Side-chain swaps in a nanobody designed against a PqqD family protein

The target is a PqqD family protein from Bacteroidota: MTGLKSVISHSPSVVTRKTGSEYVLVPIANNIADMNSVFTLNETGAFIWEQIDGKRNVEEIITELTKEYDIDITTAAADVMAFIEKMSKYLIIRE

The starting nanobody, numbered sequentially along its chain, is: QVQLQESGGGLVQAGGSLRLSCTTSGFTDGSYFMSWFRQAPGEEREFVGAILILTGFKDYADSVKGRFTISRDNAKNTFYLQMNSLKTEDTAVYYCARVSFWDFEVAEYVWGQGTQVTVSS

All structures and changes in binding are computed from predicted interfaces, and none is measured.

1. Within the binder, swapping Trp102 to Glu in CDR3 is predicted to decrease affinity for the target sharply. The tryptophan only grazes the target's Met1, yet with glutamate no reliable complex emerges. So slight a contact does not explain the loss, although the large ring may help to shape the loop.

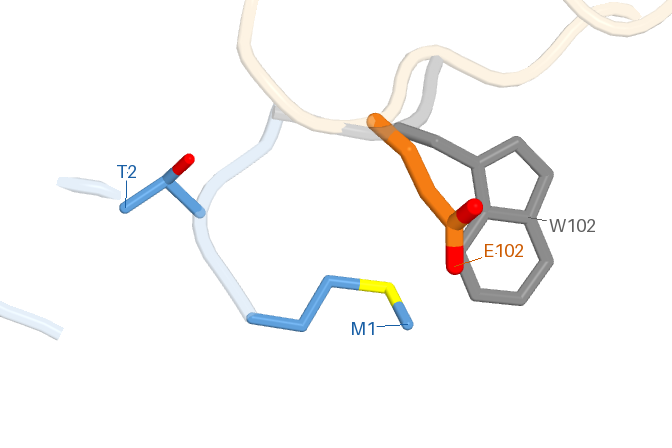
Trp102 to Glu near target Met1 and Thr2, with the old side chain gray, the new one orange and target residues blue. Throughout, dashed lines are the polar contacts of just the one model drawn; the discussion ignores those that don't recur across predictions.

2. The mutant combining Ser31 to Glu and Phe33 to Tyr in CDR1 with Ile53 to Leu in CDR2 has a far lower computed affinity than the baseline, which is still the starting design. There, binder Ser31 touches target Met1, Phe33 lies against target Ile73, Thr74 and Ala77, and the Ile53 backbone hydrogen bonds to target Glu59. The mutant cannot be placed with confidence, and no single swap can be blamed.

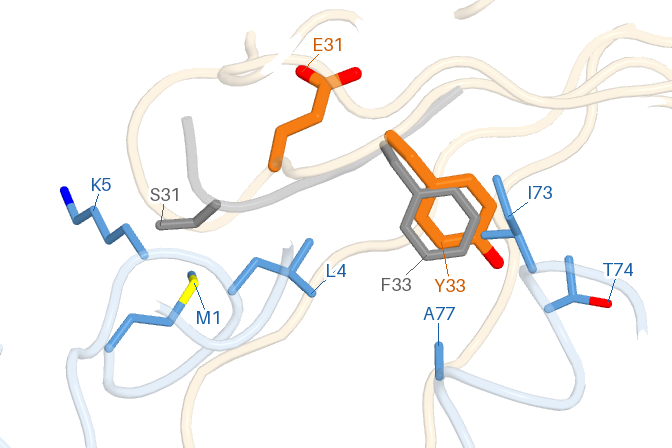
Phe33 to Tyr and Ser31 to Glu, laid onto the earlier pose beside target Met1, Ile73, Thr74 and Ala77.

3. Versus the baseline, the Glu105 to Arg mutant is predicted to be the stronger binder. The CDR3 glutamate sits close to the target's Glu85, whereas arginine forms a salt bridge with it. Binder Ser31 also gains a hydrogen bond to the target's Leu4 backbone, and Phe104 reaches target Ile8. Relief of repulsion between negative charges is a likely cause, whether or not the bridge adds anything. Arg105 is carried forward.

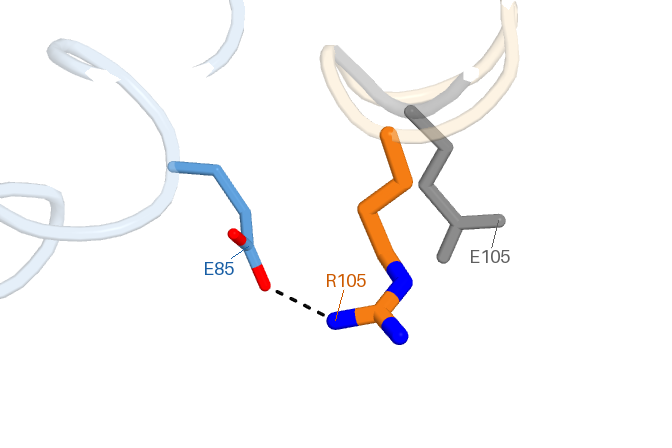
Glu105 to Arg beside target Glu85.

4. The expectation is that Thr55 to Tyr, Phe57 to Ser and Asp59 to His, all in CDR2, together weaken binding greatly. In the baseline, Thr55 hydrogen bonds to target Glu59, Phe57 covers target Thr63 and Ile73, and Asp59 leans on that same isoleucine. No trustworthy pose is found for the mutant. Crowding a polar site and removing an aromatic contact could both contribute.

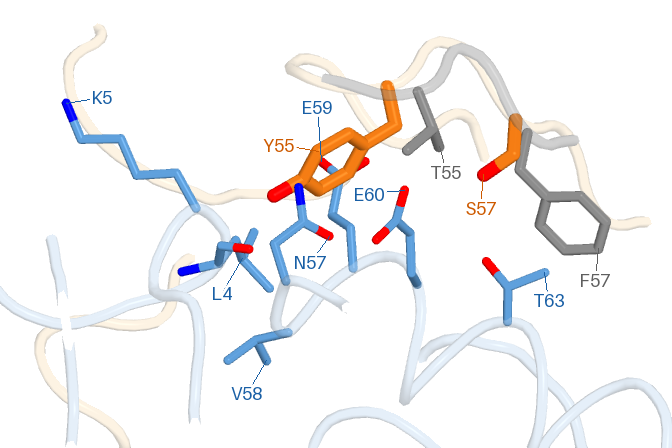
Thr55 to Tyr and Phe57 to Ser, laid onto the earlier pose near target Glu59, Glu60 and Thr63.

5. When Asp59 to Asn is put into the binder's CDR2, predicted affinity for the target rises. Aspartate merely rests against target Ile73, while asparagine hydrogen bonds to the backbone of target Ile71 and Ile73 and also touches Thr66 and Asp72. Elsewhere, binder Leu52 reaches target Ile62 and Phe57 reaches target Lys67. The amide probably suits this acidic loop because it has no charge and can donate hydrogen bonds to backbone carbonyls. Asn59 joins the baseline.

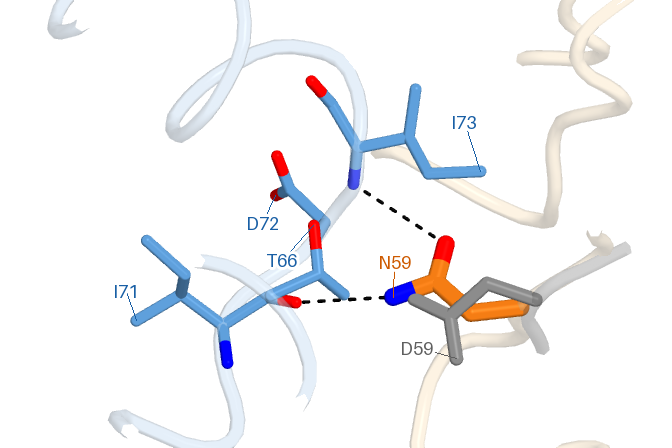
Asp59 to Asn with target Thr66, Ile71, Asp72 and Ile73.

6. Together, Asp29 to Leu in CDR1, Ile51 to Arg in CDR2 and Phe104 to Asn in CDR3 decrease the binder's modelled affinity steeply. In the baseline, Asp29 has no lasting contact and Ile51 only brushes target Ile73. Phe104, however, nestles among the target's Ile8, Met81, Ile84 and Ile93, with Thr2, Gly3 and Ser6 alongside. The mutant's placement is uncertain. Losing the ring from that largely hydrophobic pocket is a plausible cause, but the other swaps could also disturb the nanobody.

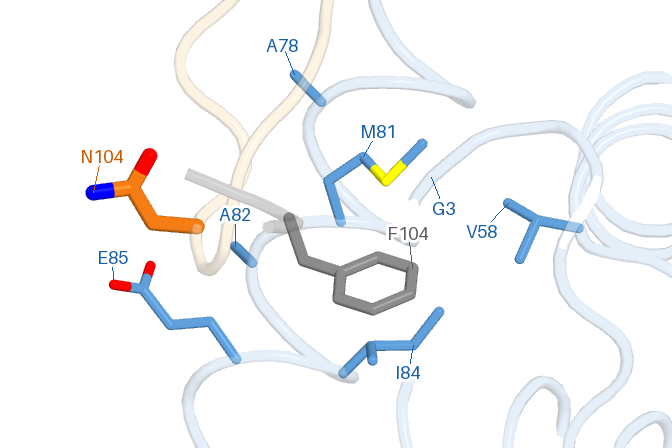
Phe104 to Asn, laid onto the earlier pose near target Gly3, Met81, Ile84 and Glu85.

7. The Phe101 to Trp mutant has about the same predicted affinity as the baseline. This CDR3 phenylalanine touches target Met81, and the larger ring extends to Ala77 and Ala78 on the same helix. Meanwhile binder Leu52, Asp103 and Phe104 lose contacts with target Ile62, Thr2 and Ser6, respectively. Gains and losses may cancel, and Phe101 stays.

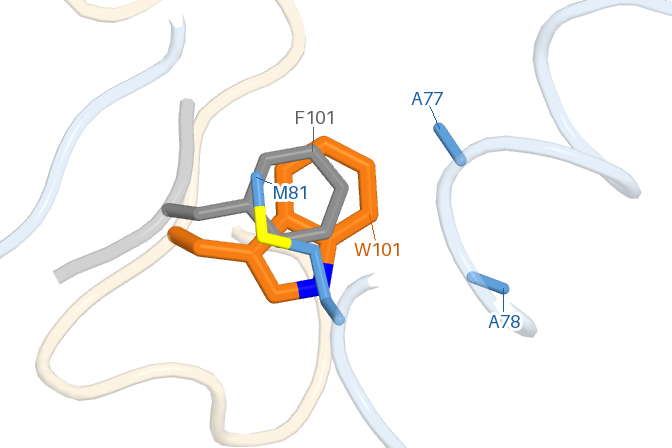
Phe101 to Trp against target Ala77, Ala78 and Met81.

8. Versus the baseline, the Phe57 to Tyr mutant is modelled as a roughly equal binder. Either CDR2 ring lies across target Thr63, Lys67 and Ile73, though tyrosine gives up the contact with target Thr66, and binder Leu52 parts from target Ile62. The added hydroxyl makes no hydrogen bond to the target here and seems simply to be tolerated. The baseline is unchanged.

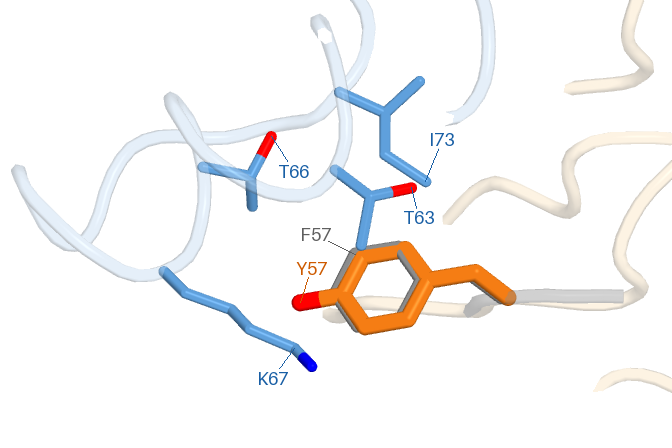
Phe57 to Tyr with target Thr63, Thr66, Lys67 and Ile73.

9. Phe104 to Tyr in CDR3 is expected to weaken binding. Tyrosine keeps the contacts with target Met81, Ile84 and Ile93 and adds Glu85, but loses Thr2, Gly3, Ser6 and Ile8. The neighbouring binder residue, Asp103, also loses its hydrogen bonds to target Thr2. The pocket appears to accommodate a hydroxyl poorly, at the expense of contact with the target's N-terminal segment. Phe104 is retained.

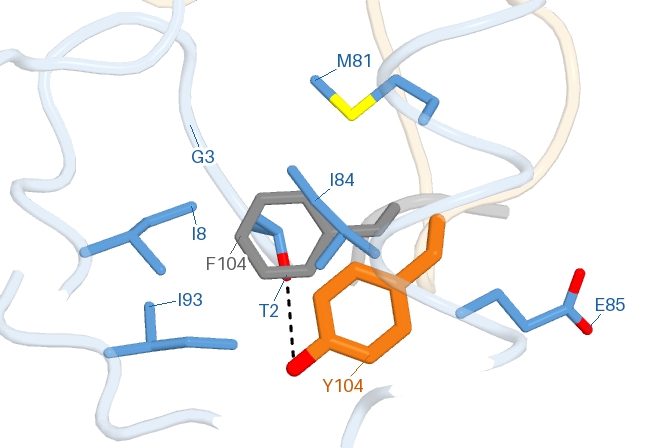
Phe104 to Tyr among target Thr2, Gly3, Ile8, Met81, Ile84, Glu85 and Ile93.

10. When Phe33 to Ile in CDR1 and Phe57 to Tyr in CDR2 enter the binder together, computed affinity rises. Isoleucine keeps the contact with target Ile73 and trades Thr74 and Ala77 for Leu4. Tyr57 now hydrogen bonds to target Thr66, which binder Asn59 no longer touches, and the backbones of binder Asp103 and Phe104 gain hydrogen bonds to target Thr2. Since Tyr57 alone makes little difference in mutant 8, the gain seems to need Ile33, whose branched side chain may fit better between aliphatic neighbours. The swaps may also cooperate, and both are carried forward.

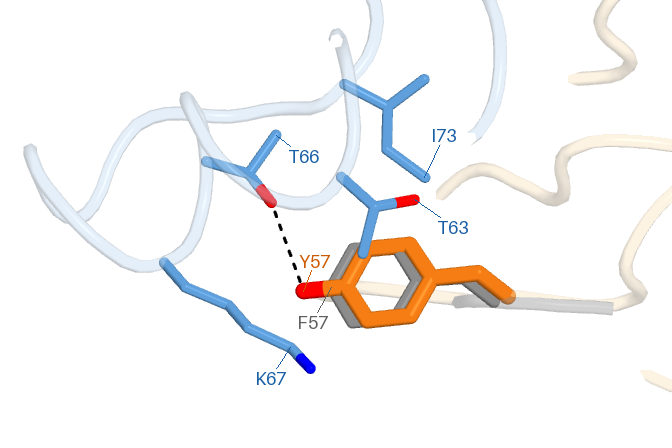
Phe57 to Tyr beside target Thr63, Thr66, Lys67 and Ile73.

11. Within this new baseline, Phe104 to Tyr again decreases predicted affinity. Phenylalanine fills its pocket and makes a backbone hydrogen bond to target Thr2, whereas tyrosine only skims target Glu85. Binder Ile33 and Phe101 both lose target Leu4, although Phe101 picks up target Ala77, and Asp103 loses its backbone pairing with target Thr2. The repeat supports the inference that a hydroxyl does not suit this site, and the swap is dropped.

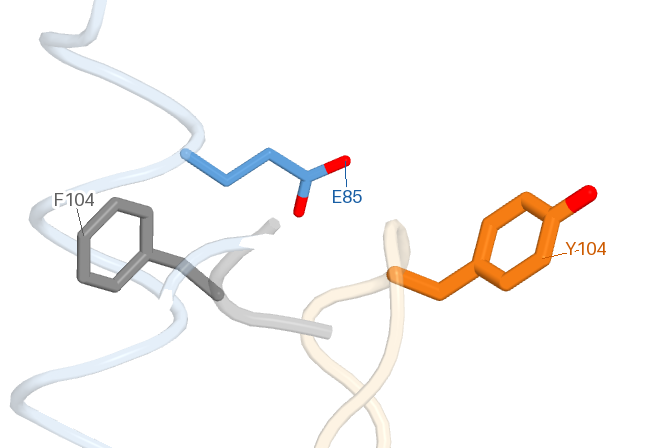
Phe104 to Tyr near target Glu85, with the old binder laid onto the new pose.

12. Compared with the baseline, the Phe104 to Glu mutant has a much lower modelled affinity. The phenylalanine is surrounded by target Ile8, Met81, Ile84 and Ile93, and its replacement leaves no dependable pose. A carboxylate is probably costly to bury among these nonpolar side chains, especially with target Glu85 nearby. Phe104 remains.

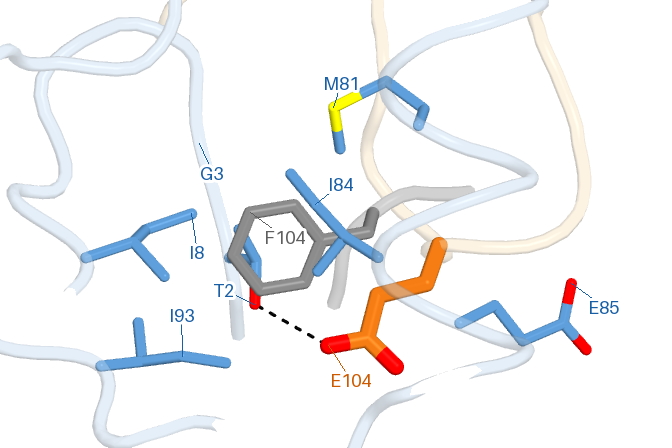
Phe104 to Glu with target Ile8, Met81, Ile84, Glu85 and Ile93.

13. Versus the baseline, the mutant with Gly30 to Asp and Ser31 to Asp in CDR1 and Leu54 to Asn in CDR2 is predicted to be the stronger binder. Asp30 lightly touches target Lys5, where glycine has no stable contact. Position 31 moves from that lysine to target Gly3 and Leu4, hydrogen bonding to the Leu4 backbone. Asn54 gives up leucine's contact with target Leu4 but adds a side-chain hydrogen bond to target Glu59, while the binder's Ile53 backbone loses its bond to that glutamate. Better polar pairing, perhaps with attraction to the lysine, may explain the gain, but the credit cannot be divided. All three swaps are kept.

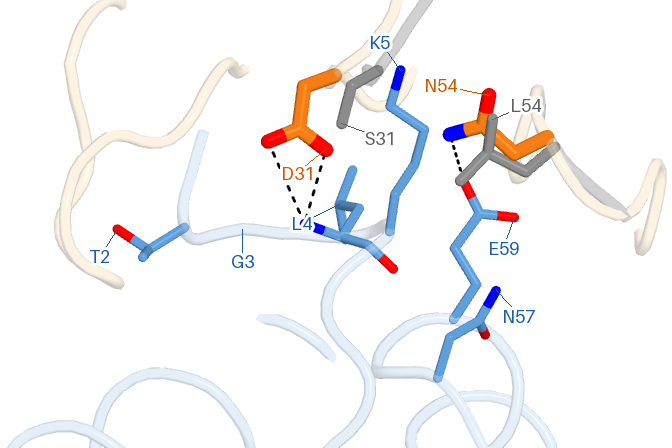
Leu54 to Asn and Ser31 to Asp near target Gly3, Leu4, Lys5 and Glu59.

14. Asp31 to Arg in CDR1 with Leu52 to Ile in CDR2 is expected to weaken binding severely. In the baseline, Asp31 hydrogen bonds to the target's Leu4 backbone, and Leu52 sits among target Glu59, Ile62 and Ile73. The mutant yields no convincing complex. Charge reversal near the target's N-terminus or altered branching at position 52 could be responsible, and neither swap is kept.

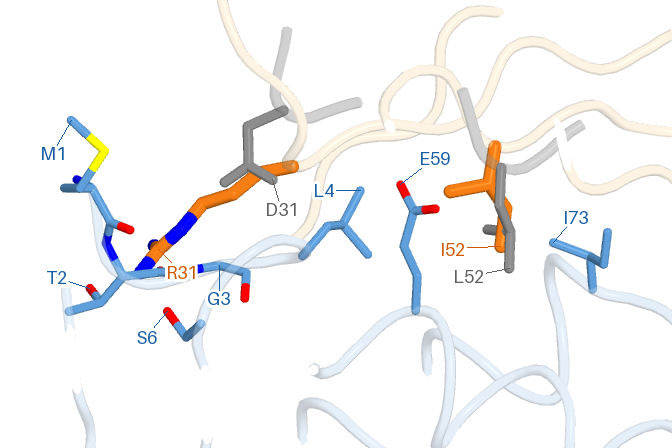
Asp31 to Arg and Leu52 to Ile, laid onto the earlier pose near target Gly3, Leu4, Glu59 and Ile73.

15. When Asp103 to Asn is put into CDR3, predicted affinity roughly holds. Asparagine preserves both the backbone pairing and the side-chain hydrogen bond with target Thr2, though a further bond from the binder's backbone is lost. The negative charge therefore seems dispensable. With no clear gain, the baseline keeps Asp103.

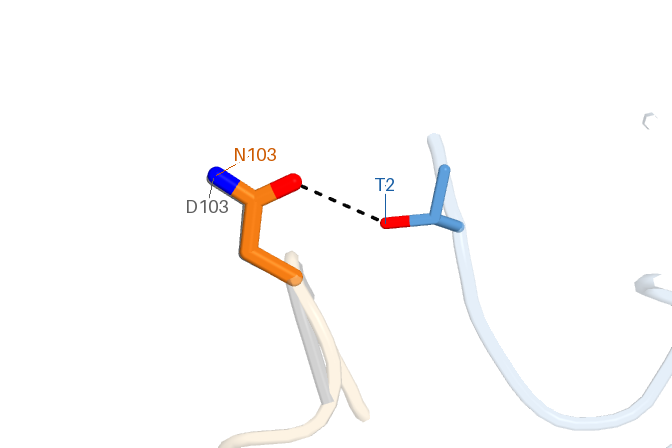
Asp103 to Asn beside target Thr2.

16. Within CDR2, the Leu52 to Lys swap greatly decreases the binder's computed affinity. Leucine lies against target Glu59, Ile62 and Ile73, and the lysine mutant cannot be positioned reliably. Although a nearby glutamate might seem to invite a positive charge, the site probably behaves as a hydrophobic patch in which lysine would be poorly solvated. Leu52 stays.

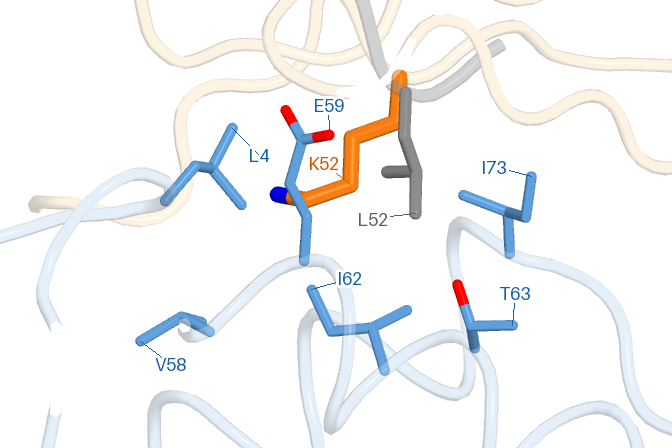
Leu52 to Lys, laid onto the earlier pose near target Glu59, Ile62 and Ile73.

17. The mutant combining Tyr57 to Trp and Asn59 to Asp in CDR2 with Asp103 to Glu in CDR3 has a far lower predicted affinity than the baseline. Tryptophan keeps target Thr63, Lys67 and Ile73 but loses the hydrogen bond and contact with Thr66. Binder Asp59 no longer bonds to the backbone of target Ile71 and Ile73, and Glu103 retains only its backbone pairing with target Thr2. Reversing the swap of mutant 5 probably accounts for part of the loss, though every position sheds hydrogen bonding. The baseline stands.

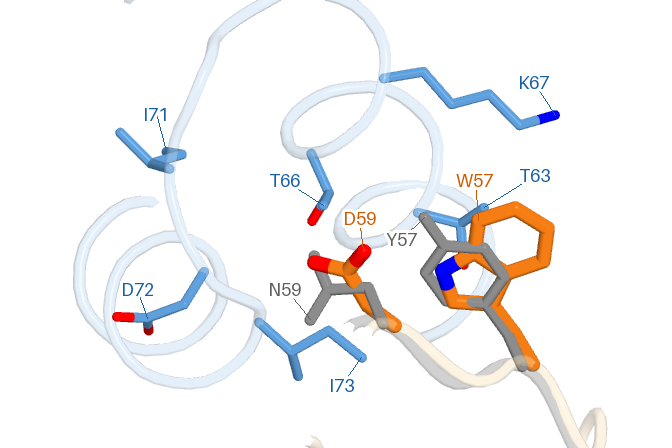
Tyr57 to Trp and Asn59 to Asp with target Thr63, Thr66, Lys67, Ile71, Asp72 and Ile73.

18. Versus the baseline, the CDR1 mutant with Asp31 to Gly and Tyr32 to His is modelled as the weaker binder. Glycine replaces the aspartate's contacts at target Gly3 and Leu4 with a backbone hydrogen bond to target Thr2, while histidine, like tyrosine, hardly meets target Leu4. Binder Ile33, Leu52 and Asn54 lose contacts with target Leu4, Ile62 and Glu59, respectively, although Phe101 gains target Ala77. A more flexible CDR1 might loosen its surroundings, but the swaps are not tested separately. Neither is adopted.

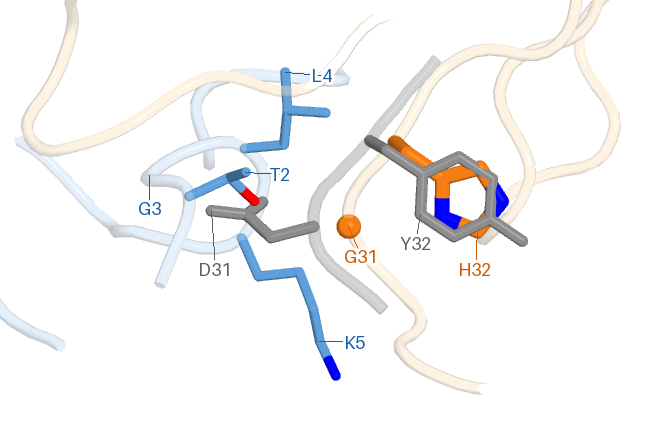
Asp31 to Gly and Tyr32 to His beside target Thr2, Gly3, Leu4 and Lys5.

19. Arg105 to Ser in CDR3 is expected to leave binding about unchanged. The salt bridge to target Glu85 gives way to a glancing contact, and binder Asp103 loses hydrogen bonds to target Thr2. In exchange, binder Lys65 forms a salt bridge with target Asp70, and Phe101 touches target Ala77. These gains may compensate, but the result also suggests that mutant 3 benefits mainly from removing the glutamate. Arg105 is retained.

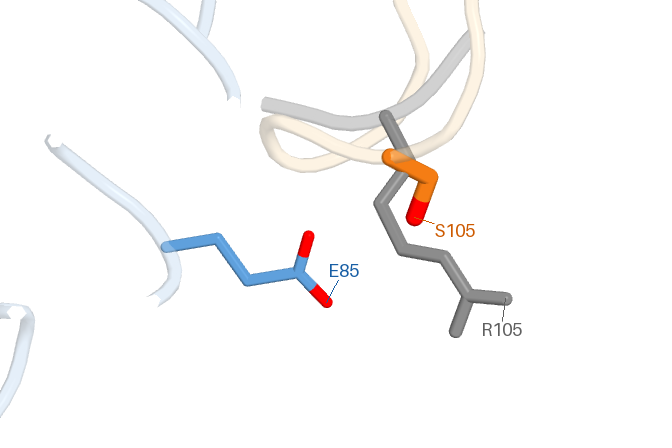
Arg105 to Ser beside target Glu85.

The best design overall is mutant 13, which has a confidently modelled interface and is predicted to bind far better than the starting nanobody. It carries Gly30 to Asp, Ser31 to Asp, Phe33 to Ile, Leu54 to Asn, Phe57 to Tyr, Asp59 to Asn and Glu105 to Arg.

Its sequence is: QVQLQESGGGLVQAGGSLRLSCTTSGFTDDDYIMSWFRQAPGEEREFVGAILINTGYKNYADSVKGRFTISRDNAKNTFYLQMNSLKTEDTAVYYCARVSFWDFRVAEYVWGQGTQVTVSS

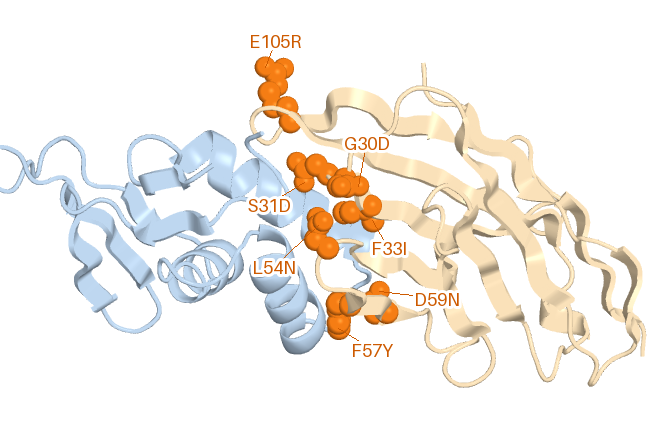
The final complex, with the target pale blue, the binder pale orange and side chains that differ from the start as orange spheres.

Against this target, the predictions favor hydrophobic anchors bordered by hydrogen bonds. Binder position 104 does best with phenylalanine, set among target Ile8, Met81, Ile84 and Ile93. Leucine at 52 and isoleucine at 33, the latter tested only alongside Tyr57, cover the patch formed by target Leu4, Ile62 and Ile73. Binder position 57 accepts phenylalanine or tyrosine, and position 101 phenylalanine or tryptophan.

Around these anchors, the predictions favor short polar side chains. The clearest case is binder Asn59, which pairs with the backbone of target Ile71 and Ile73. Binder Asn54 and Thr55 facing target Glu59, and Asp31 facing the target's Leu4 backbone, are supported only by combined swaps. Aspartate or asparagine serves at binder position 103, and arginine or serine at 105. The features predicted to be worth avoiding are a hydroxyl or carboxylate at 104, lysine at 52, acidic side chains at 59 and 105, and glutamate in place of Trp102, even though that tryptophan scarcely meets the target.